The binder covers a surface made mostly of loops on a zinc finger CHCC-type domain-containing protein from Hyphomicrobiales. This surface comprises a stretch rich in proline and histidine, a neighbouring cysteine-bearing turn, and residues near both ends of the chain. The binder is an antibody Fv. All structures and outcomes here are computed, and no affinity has been measured.

Target sequence: MAENQTPHFQNTDGHSEIEIPVKKFKCIGAYPPHDHPHIFLDMGKNKNIVCPYCSTKFTLNETLSARETIPTNCVVEQ

Starting design: VH: EVQLVESGGGLVQPDGSLRLSCAVSGYSFSSFYAMNWIRQAPGKGLEWVASVFGTGNTFYNPSVKGRITISRDDSKNTFYLQMNSLRAEDTAVYYCARTPFKNGEGGLGVWGQGTLVTVSS VL: DIQLTQSPSSLSASVGDRVTITCRASQSLNFLGYNYLNWYQQKPGKAPKLLIYAADELKSGVPSRFSGSGSGTDFTLTISSLQPEDFATYYCQQSFFELYTFGQGTKVEIK

Backbone model:
């Protein structure tokens, strides 16, 4: 059973910006064991937010499906 | 092998200021995840104080926010903890500690020897 | 904030004893099979020394009598046969959430 419904995104490849389909999410940085502390981020009324640990800029793209990112494959499969 | 040496501790009056240094040797800049300051009051447990990440971003324990600033000087391989408005409860041994970059673990694998800060009332 | 609670706060043991220390987290520390719980040993007047990371991974150079186990919220440090140099204080620590926290410590004393 899913324990946490909040989507998680990763930036192992070091992209400066990742487009995501949601405003509320967790950033982990790189995949374990190279991840930073997992932080909940909420864009609020804005269309982007910058992770304070890894400096990844996450930008809302509402045309993306729930598992889609640009660049591709930045969703953490749980 | 990375080694950390703290300095700058000493006796200071309440409401005073002090800057601690953490000199890094045996080096690897490009692969550390964070440098941390951890403190321990006499006879007490360990408390995280502040971190600076490779991105330059800083994080603070709420108990010290606004009075303490962590920073880094890459040209000197040195990290700093600026402490202002010091209180008796800030009396502690201050350690710098670093996540071991070689294996990517979240543990604090490298520690300095500590530097004592005493805030006398 | 993630609270870590160690049990016991102190214990007395003899050389050769099996010692078990527990750490309970107020939230799960498991993610994708990794448990972000670390164990440290600290002797008086010395800096802490990392023993175990990722709940059960022994840091290089640490004697094999030390082991870690557990997952999620409940973790255990075990010393299989206590040696004279193992009398120290032991701390658990989480490295998963943005505010790193330590347990209150467990002092292991000679009986």
């Amino acid at each position: 059973m899913a324990e946490n419904q909040t989507p998680h995104f990763q930036n192992t490849d070091g992209h400066s910006e990742i487009e995501i389909p949601v405003k509320k999410f967790k950033c982990i940085g790189a995949y374990p064991p190279h991840d930073h502390p997992h932080i909940f981020l909420d864009m609020g009324k804005n269309k982007n937010i910058v992770c304070p640990y890894c400096s990844t800029k996450f930008t809302l793209n509402e045309t993306l499906s729930a598992r889609e990112t640009i660049p591709t494959n930045c969703v953490v499969e749980q | 092998e990375v080694q950390l040496v703290e300095s700058g501790g000493g006796l200071v009056q309440p409401d005073g200021s002090l800057r601690l240094s953490c000199a890094v040797s045996g080096y690897s800049f490009s692969s550390f995840y964070a440098m941390n300051w951890i403190r321990q009051a006499p006879g007490k447990g360990l408390e995280w104080v502040a971190s600076v990440f490779g991105t330059g971003n800083t994080f603070y324990n709420p108990s010290v926010k606004g009075r303490i600033t962590i920073s880094r000087d890459d040209s000197k391989n040195t990290f700093y903890l600026q402490m202002n408005s010091l209180r008796a409860e800030d009396t502690a041994v201050y350690y710098c500690a670093r996540t071991p970059f070689k294996n990517g673990e979240g543990g604090l694998g490298v520690w300095g020897q500590g530097t004592l800060v005493t805030v006398s009332s | 904030d993630i609270q870590l609670t160690q049990s016991p706060s102190s214990l007395s043991a003899s050389v050769g004893d099996r010692v078990t220390i527990t750490c309970r987290a107020s939230q799960s520390l498991n993610f994708l099979g990794y448990n972000y719980l670390n164990w440290y040993q600290q002797k008086p007047g010395k800096a802490p020394k990392l023993l175990i990371y990722a709940a059960d991974e022994l840091k290089s150079g640490v004697p094999s009598r030390f082991s870690g186990s557990g997952s999620g919220t409940d973790f255990t440090l075990t010393i299989s046969s206590l040696q004279p140099e193992d009398f120290a204080t032991y701390y658990c620590q989480q490295s998963f959430f943005e505010l790193y926290t330590f347990g209150q410590g467990t002092k292991v004393e000679i009986k």

Binder residues carry the prefix H: (heavy chain) or L: (light chain), and target residues carry none. Numbering is sequential along each chain and follows no antibody scheme. At the start, CDR-H2 lies against the turn at P52, Y53 and C54, CDR-L1 covers the region around P32 and D35, and CDR-L3 meets P37, H38 and Y53. In each round, a script edits the best design so far, and the variant is compared with that design.

Round 1 makes the edit L:F31->L in CDR-L1, where the phenylalanine contacts H8, I28, P32, H38 and V76. Predicted affinity is lower, and the edit is dropped. The variant cannot be placed reliably on the target. Leucine is also hydrophobic, but it probably lacks the broad, flat face needed to span these residues.

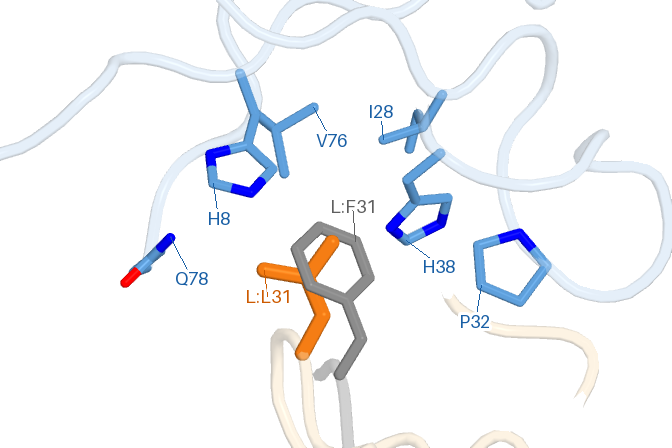
L:F31->L near H8, I28, P32, H38 and V76, with the old side chain in gray, the new one in orange and target residues in blue. Only one of the repeated predictions is pictured each time, with dashes for its possible hydrogen bonds; the text counts only contacts that most of the models share.

Round 2 tests H:F59->Y in CDR-H2, adding a hydroxyl to a ring that rests against P52 and Y53. Predicted binding is reduced, so the starting design stays. The modelled pose is uncertain, but one possibility is that the hydroxyl finds neither room nor a partner on this largely nonpolar patch.

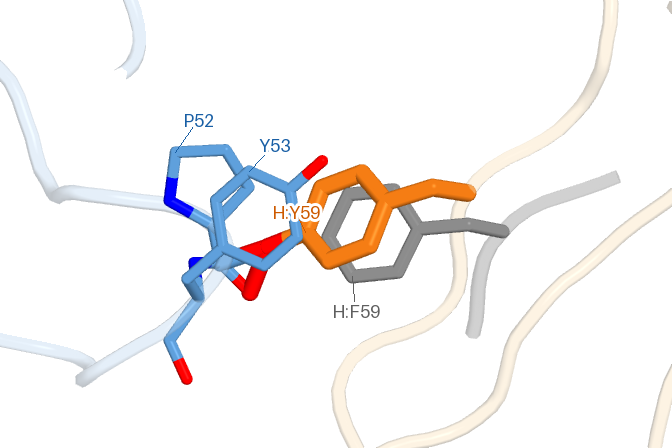
H:F59->Y beside P52 and Y53.

Round 3 pairs H:N57->I with L:F31->L. The asparagine touches P52 and hydrogen-bonds to its backbone, while the phenylalanine occupies the patch around I28 and H38. The variant is inferior by the score and is set aside. No dependable pose emerges. Isoleucine cannot make a side-chain hydrogen bond, but the leucine edit is unfavorable by itself, so the cost at H:57 is unknown.

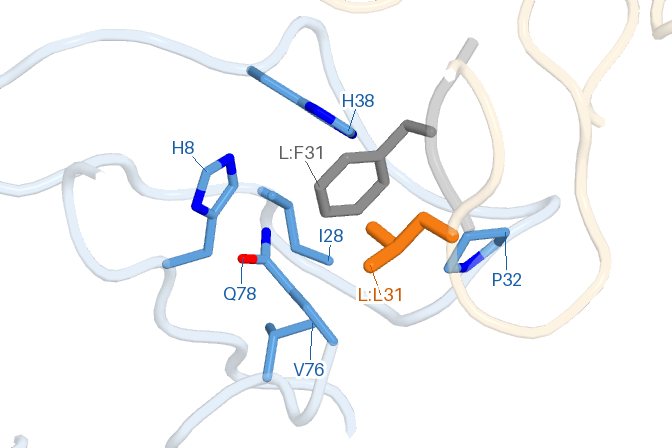
L:F31->L among H8, I28, P32, H38 and V76.

Round 4 combines H:F59->N, L:Y34->T and L:Y100->F. The original rings contact P52 and Y53, P32 and P33, and P37, respectively. Predicted affinity is lower, and none of the edits is kept. The binding geometry is unresolved. Aromatic faces stack well on proline, so replacing rings with small polar groups at H:59 and L:34 may contribute.

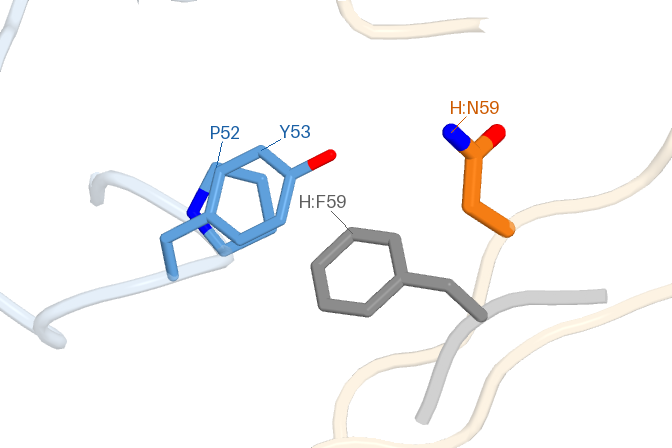
H:F59->N next to P52 and Y53.

Round 5 introduces H:F53->L, H:K102->R and L:F97->D. H:F53 contacts P37 and Y53, H:K102 in CDR-H3 has no stable partner, and L:F97 grazes K26, P37 and H38. Predicted binding is improved, and this variant becomes the best design so far. H:L53 retains Y53, H:R102 now lies against H34, and L:D97 only brushes P37 and H38.

The surrounding contacts shift too. H:N103 gains a main-chain hydrogen bond with D35, and H:F59 reaches I39. H:T55 moves its hydrogen bond from the backbone of Y53 to that of P52 and leaves C54, while L:F31 loses P32. Closer engagement of CDR-H3 is a plausible source of the gain, although no single edit can be credited.

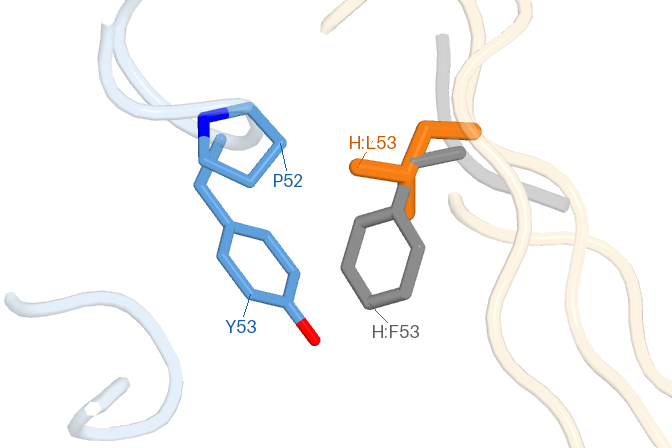
H:F53->L near P52 and Y53, with the old binder laid onto the new pose.

Round 6 applies L:Y36->V to a CDR-L1 tyrosine that touches D35 and hydrogen-bonds to it. Predicted affinity is much lower, and the tyrosine stays. Valine makes no lasting target contact. The hydrogen bonds from H:N57 to P52, H:N103 to D35 and H:G104 to P33 also disappear, despite new contacts by H:Y33, H:T55 and H:R102. The tyrosine's reach and hydroxyl probably help hold the target loop in register with both chains.

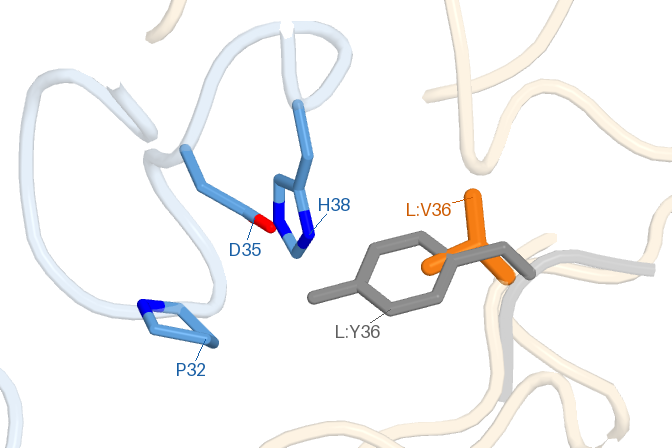
L:Y36->V with P32, D35 and H38.

Round 7 makes H:F59->K, L:Y34->I and L:Y36->N. These edits replace the rings against I39, P52 and Y53, against P32 and P33, and against D35, respectively. The variant is far inferior by the score and is discarded. Its placement is unreliable. Asparagine can donate a hydrogen bond but may be too short to reach D35, and the other lost rings could matter as much.

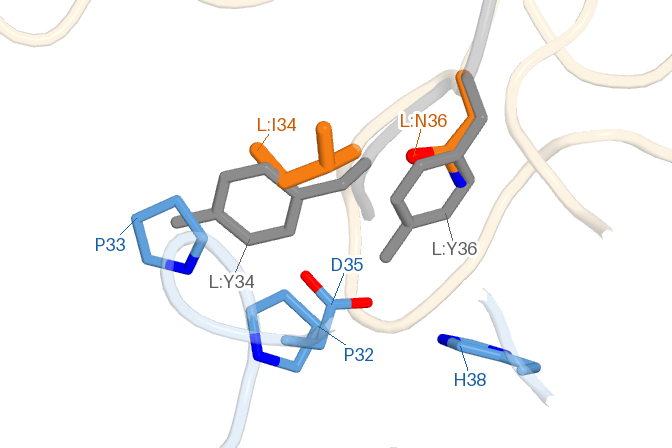
L:Y34->I and L:Y36->N near P32, P33, D35 and H38, with the variant laid onto the earlier design's pose.

Round 8 brings together H:N57->L, L:F31->Y and L:L32->G. H:N57 bonds to the P52 backbone, L:F31 now contacts H8, I28, H38, V76 and Q78, and L:L32 covers Y31 and P32. Predicted binding is greatly reduced, leaving the round 5 design in place. No trustworthy complex is obtained. A lost hydrogen bond, an added hydroxyl and a more flexible CDR-L1 are all possible causes.

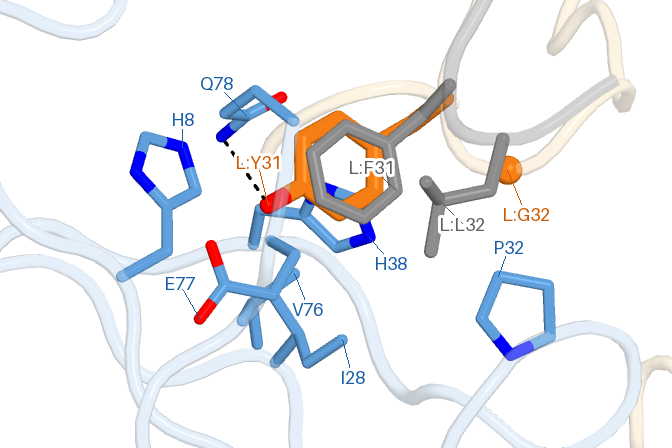
L:F31->Y and L:L32->G near H8, I28, P32, H38 and V76.

Round 9 tests L:F31->W alone, enlarging the ring that sits among H8, I28, H38, V76 and Q78. Predicted affinity falls sharply, and phenylalanine is retained. The model cannot settle on a pose. Since the smaller leucine is also disfavored, this site appears to select for shape as well as hydrophobicity.

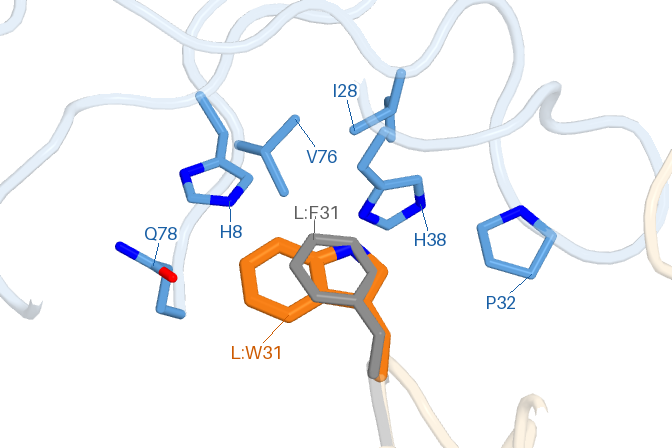
L:F31->W among H8, I28, P32, H38, V76 and Q78.

Round 10 changes CDR-L3 with L:S95->D and L:F96->Y. The serine grazes P37, and the phenylalanine shares a main-chain hydrogen bond with H38. Predicted affinity is higher, and both edits are carried forward. L:Y96 keeps that bond and also rests against H38, while L:D95 remains marginal to P37. The H:N103 bond to D35 is lost. Better packing at H38 may explain the gain, but the edits are not tested separately.

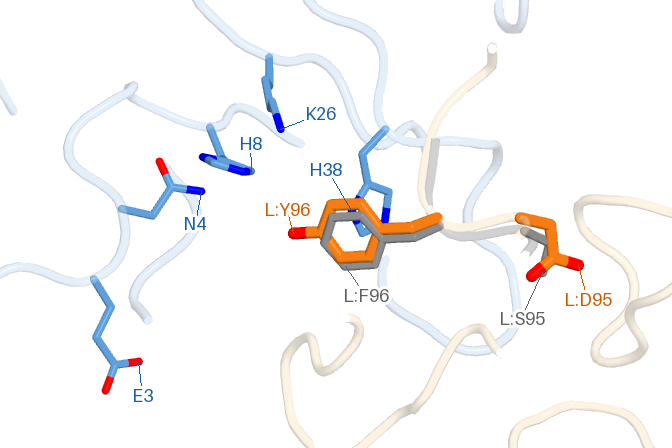
L:F96->Y and L:S95->D near E3, N4, H8, K26 and H38.

Round 11 combines L:Y34->V and L:Y36->W. L:Y34 lies over P32 and P33, while L:Y36 bonds to D35 and touches both D35 and H38. Predicted binding is strongly reduced, and both tyrosines stay. The pose is again indeterminate. Valine offers the prolines less surface, and tryptophan presumably cannot put a donor where the tyrosine hydroxyl sits.

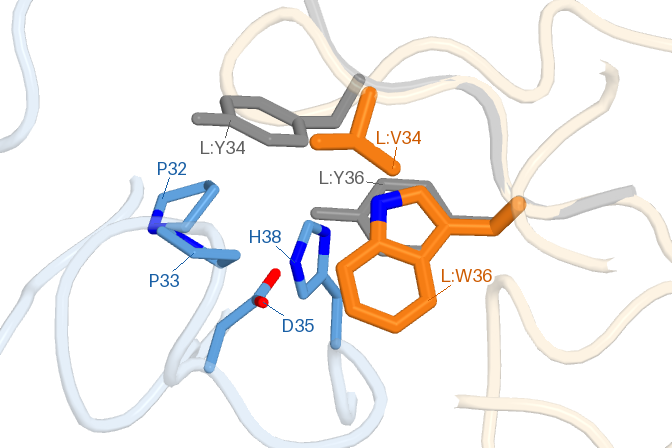
L:Y34->V and L:Y36->W near P32, P33, D35 and H38, with the variant laid onto the earlier design's pose.

Round 12 makes L:Y100->P in CDR-L3, where the tyrosine by now only skims P37. The variant is superior by the score and becomes the best design so far. Proline has no persistent target contact, but L:Y96 gains a hydrogen bond to E3. The benefit may be indirect, with proline restricting the loop to a shape that presents L:Y96 well.

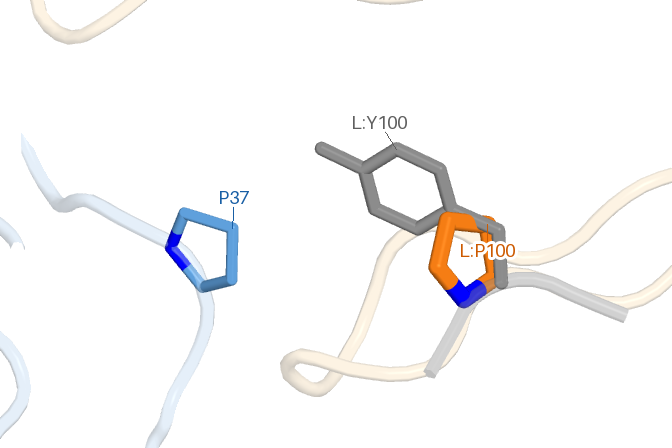
L:Y100->P beside P37.

Round 13 introduces H:F59->H, H:N103->G and L:Y96->W. H:F59 contacts I39, P52 and Y53, H:N103 brushes H34, and L:Y96 bonds to E3 and the H38 backbone. Predicted affinity is far lower, so the edits are dropped. H:H59 keeps P52 and Y53 but loses I39, and L:W96 keeps the main-chain bond but loses E3. H:G103 still skims H34, and H:L53 gains P52. The lost contacts or a looser CDR-H3 could be responsible.

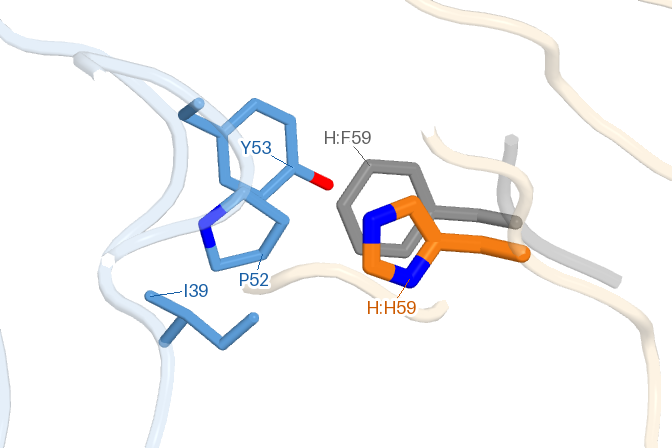
H:F59->H with I39, P52 and Y53.

Round 14 applies H:T55->L, L:F31->Y and L:D95->M. The threonine bonds to the P52 backbone, the phenylalanine contacts H8, I28, H38, V76 and Q78, and the aspartate grazes P37. By the score the variant is markedly inferior, and the round 12 design stands. H:L55 trades the hydrogen bond for contact with S55, L:Y31 keeps its neighbours except Q78, and L:M95 has no steady partner. Both variants carrying L:Y31 fare poorly, which hints at an unwelcome hydroxyl, but neither isolates it.

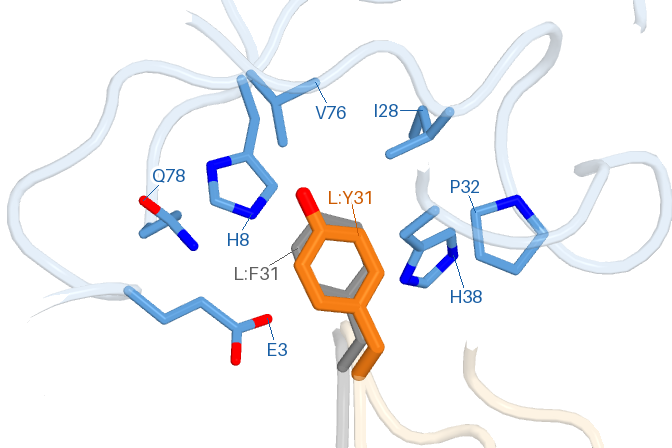
L:F31->Y near H8, I28, H38, V76 and Q78.

Round 15 tests H:T99->S at the base of CDR-H3, a position without stable target contact. Predicted binding is improved, and the edit is adopted. Serine likewise stays clear of the target. Meanwhile H:T55 loses its bond to P52, H:N57 loses its packing against P52, and H:F59 loses I39. The contacts do not explain the gain, though removing a methyl group might let the loop settle differently.

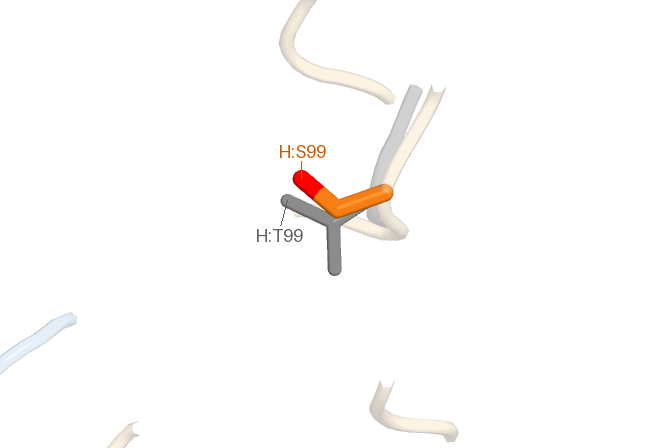
H:T99->S, with no target residue close enough to be drawn.

Round 16 makes H:L53->F, L:L32->V and L:E98->W. H:L53 touches Y53, L:L32 covers Y31 and P32, and L:E98 lies against I39 and Y53. Predicted affinity drops substantially, and the variant is not kept. H:F53 regains P37 and H:N57 regains its packing against P52, but L:V32 loses Y31 and L:W98 only grazes P37, H38 and Y53. H:R102 also loses its hold on H34. The bulkier rings may crowd the area around Y53, although the shorter valine could contribute.

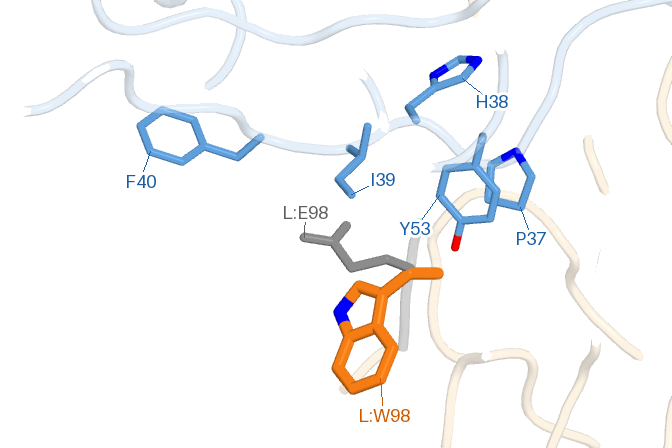
L:E98->W near P37, H38, I39, F40 and Y53.

Round 17 applies H:G104->D to a CDR-H3 glycine that shares a main-chain hydrogen bond with P33. Predicted binding is greatly reduced, and glycine stays. Aspartate makes no stable contact, H:F101 and H:R102 both leave H36, and the H:R102 bond to the H34 backbone breaks. The loop probably needs glycine's small size or backbone freedom here, and a negative charge near D35 may add to the penalty.

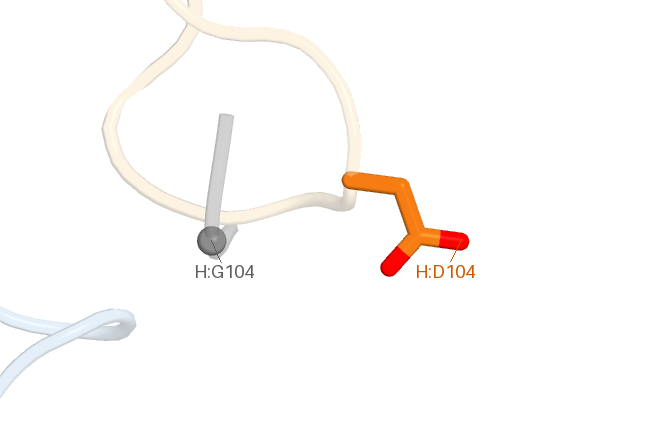
H:G104->D, with the old binder laid onto the new pose and no target residue close enough to be drawn.

The best design overall is that of round 15. It carries H:F53->L, H:T99->S, H:K102->R, L:S95->D, L:F96->Y, L:F97->D and L:Y100->P. Its predicted affinity is much higher than that of the starting design, and its interface is modelled with confidence.

Final design: VH: EVQLVESGGGLVQPDGSLRLSCAVSGYSFSSFYAMNWIRQAPGKGLEWVASVLGTGNTFYNPSVKGRITISRDDSKNTFYLQMNSLRAEDTAVYYCARSPFRNGEGGLGVWGQGTLVTVSS VL: DIQLTQSPSSLSASVGDRVTITCRASQSLNFLGYNYLNWYQQKPGKAPKLLIYAADELKSGVPSRFSGSGSGTDFTLTISSLQPEDFATYYCQQDYDELPTFGQGTKVEIK

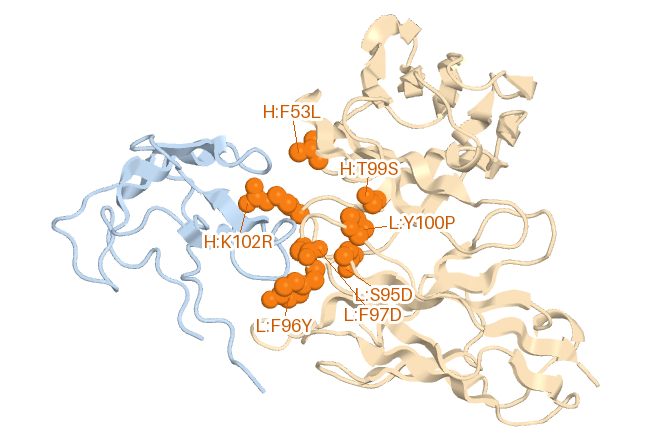
The whole final complex, with the target in pale blue, the binder in pale orange and side chains that differ from the start as orange spheres.

The predictions favor a binder that sets well-fitted rings against this target's prolines and histidines and hydrogen-bonds to its exposed backbone. Single edits most clearly support phenylalanine at L:31 for the patch around H8, I28, H38 and V76, tyrosine at L:36 for D35, phenylalanine at H:59 for P52 and Y53, and glycine at H:104 beside P33.

Other preferences rest on modelled contacts and combined edits. L:L32 and L:Y34 provide nonpolar cover from Y31 to P33, and L:Y96 meets H38 with both ring and backbone. H:F101 and the long side chain of H:R102 engage H36, with the arginine also holding H34. H:N57 supplies a polar group for the P52 backbone, while H:L53 and L:E98 flank Y53.

The predicted gains leave the main anchors intact, and some come from loop positions with no steady target contact, namely serine at H:99 and proline at L:100. The changes to avoid are resizing the ring at L:31, adding a hydroxyl at H:59, shortening L:36 and placing an acidic side chain at H:104.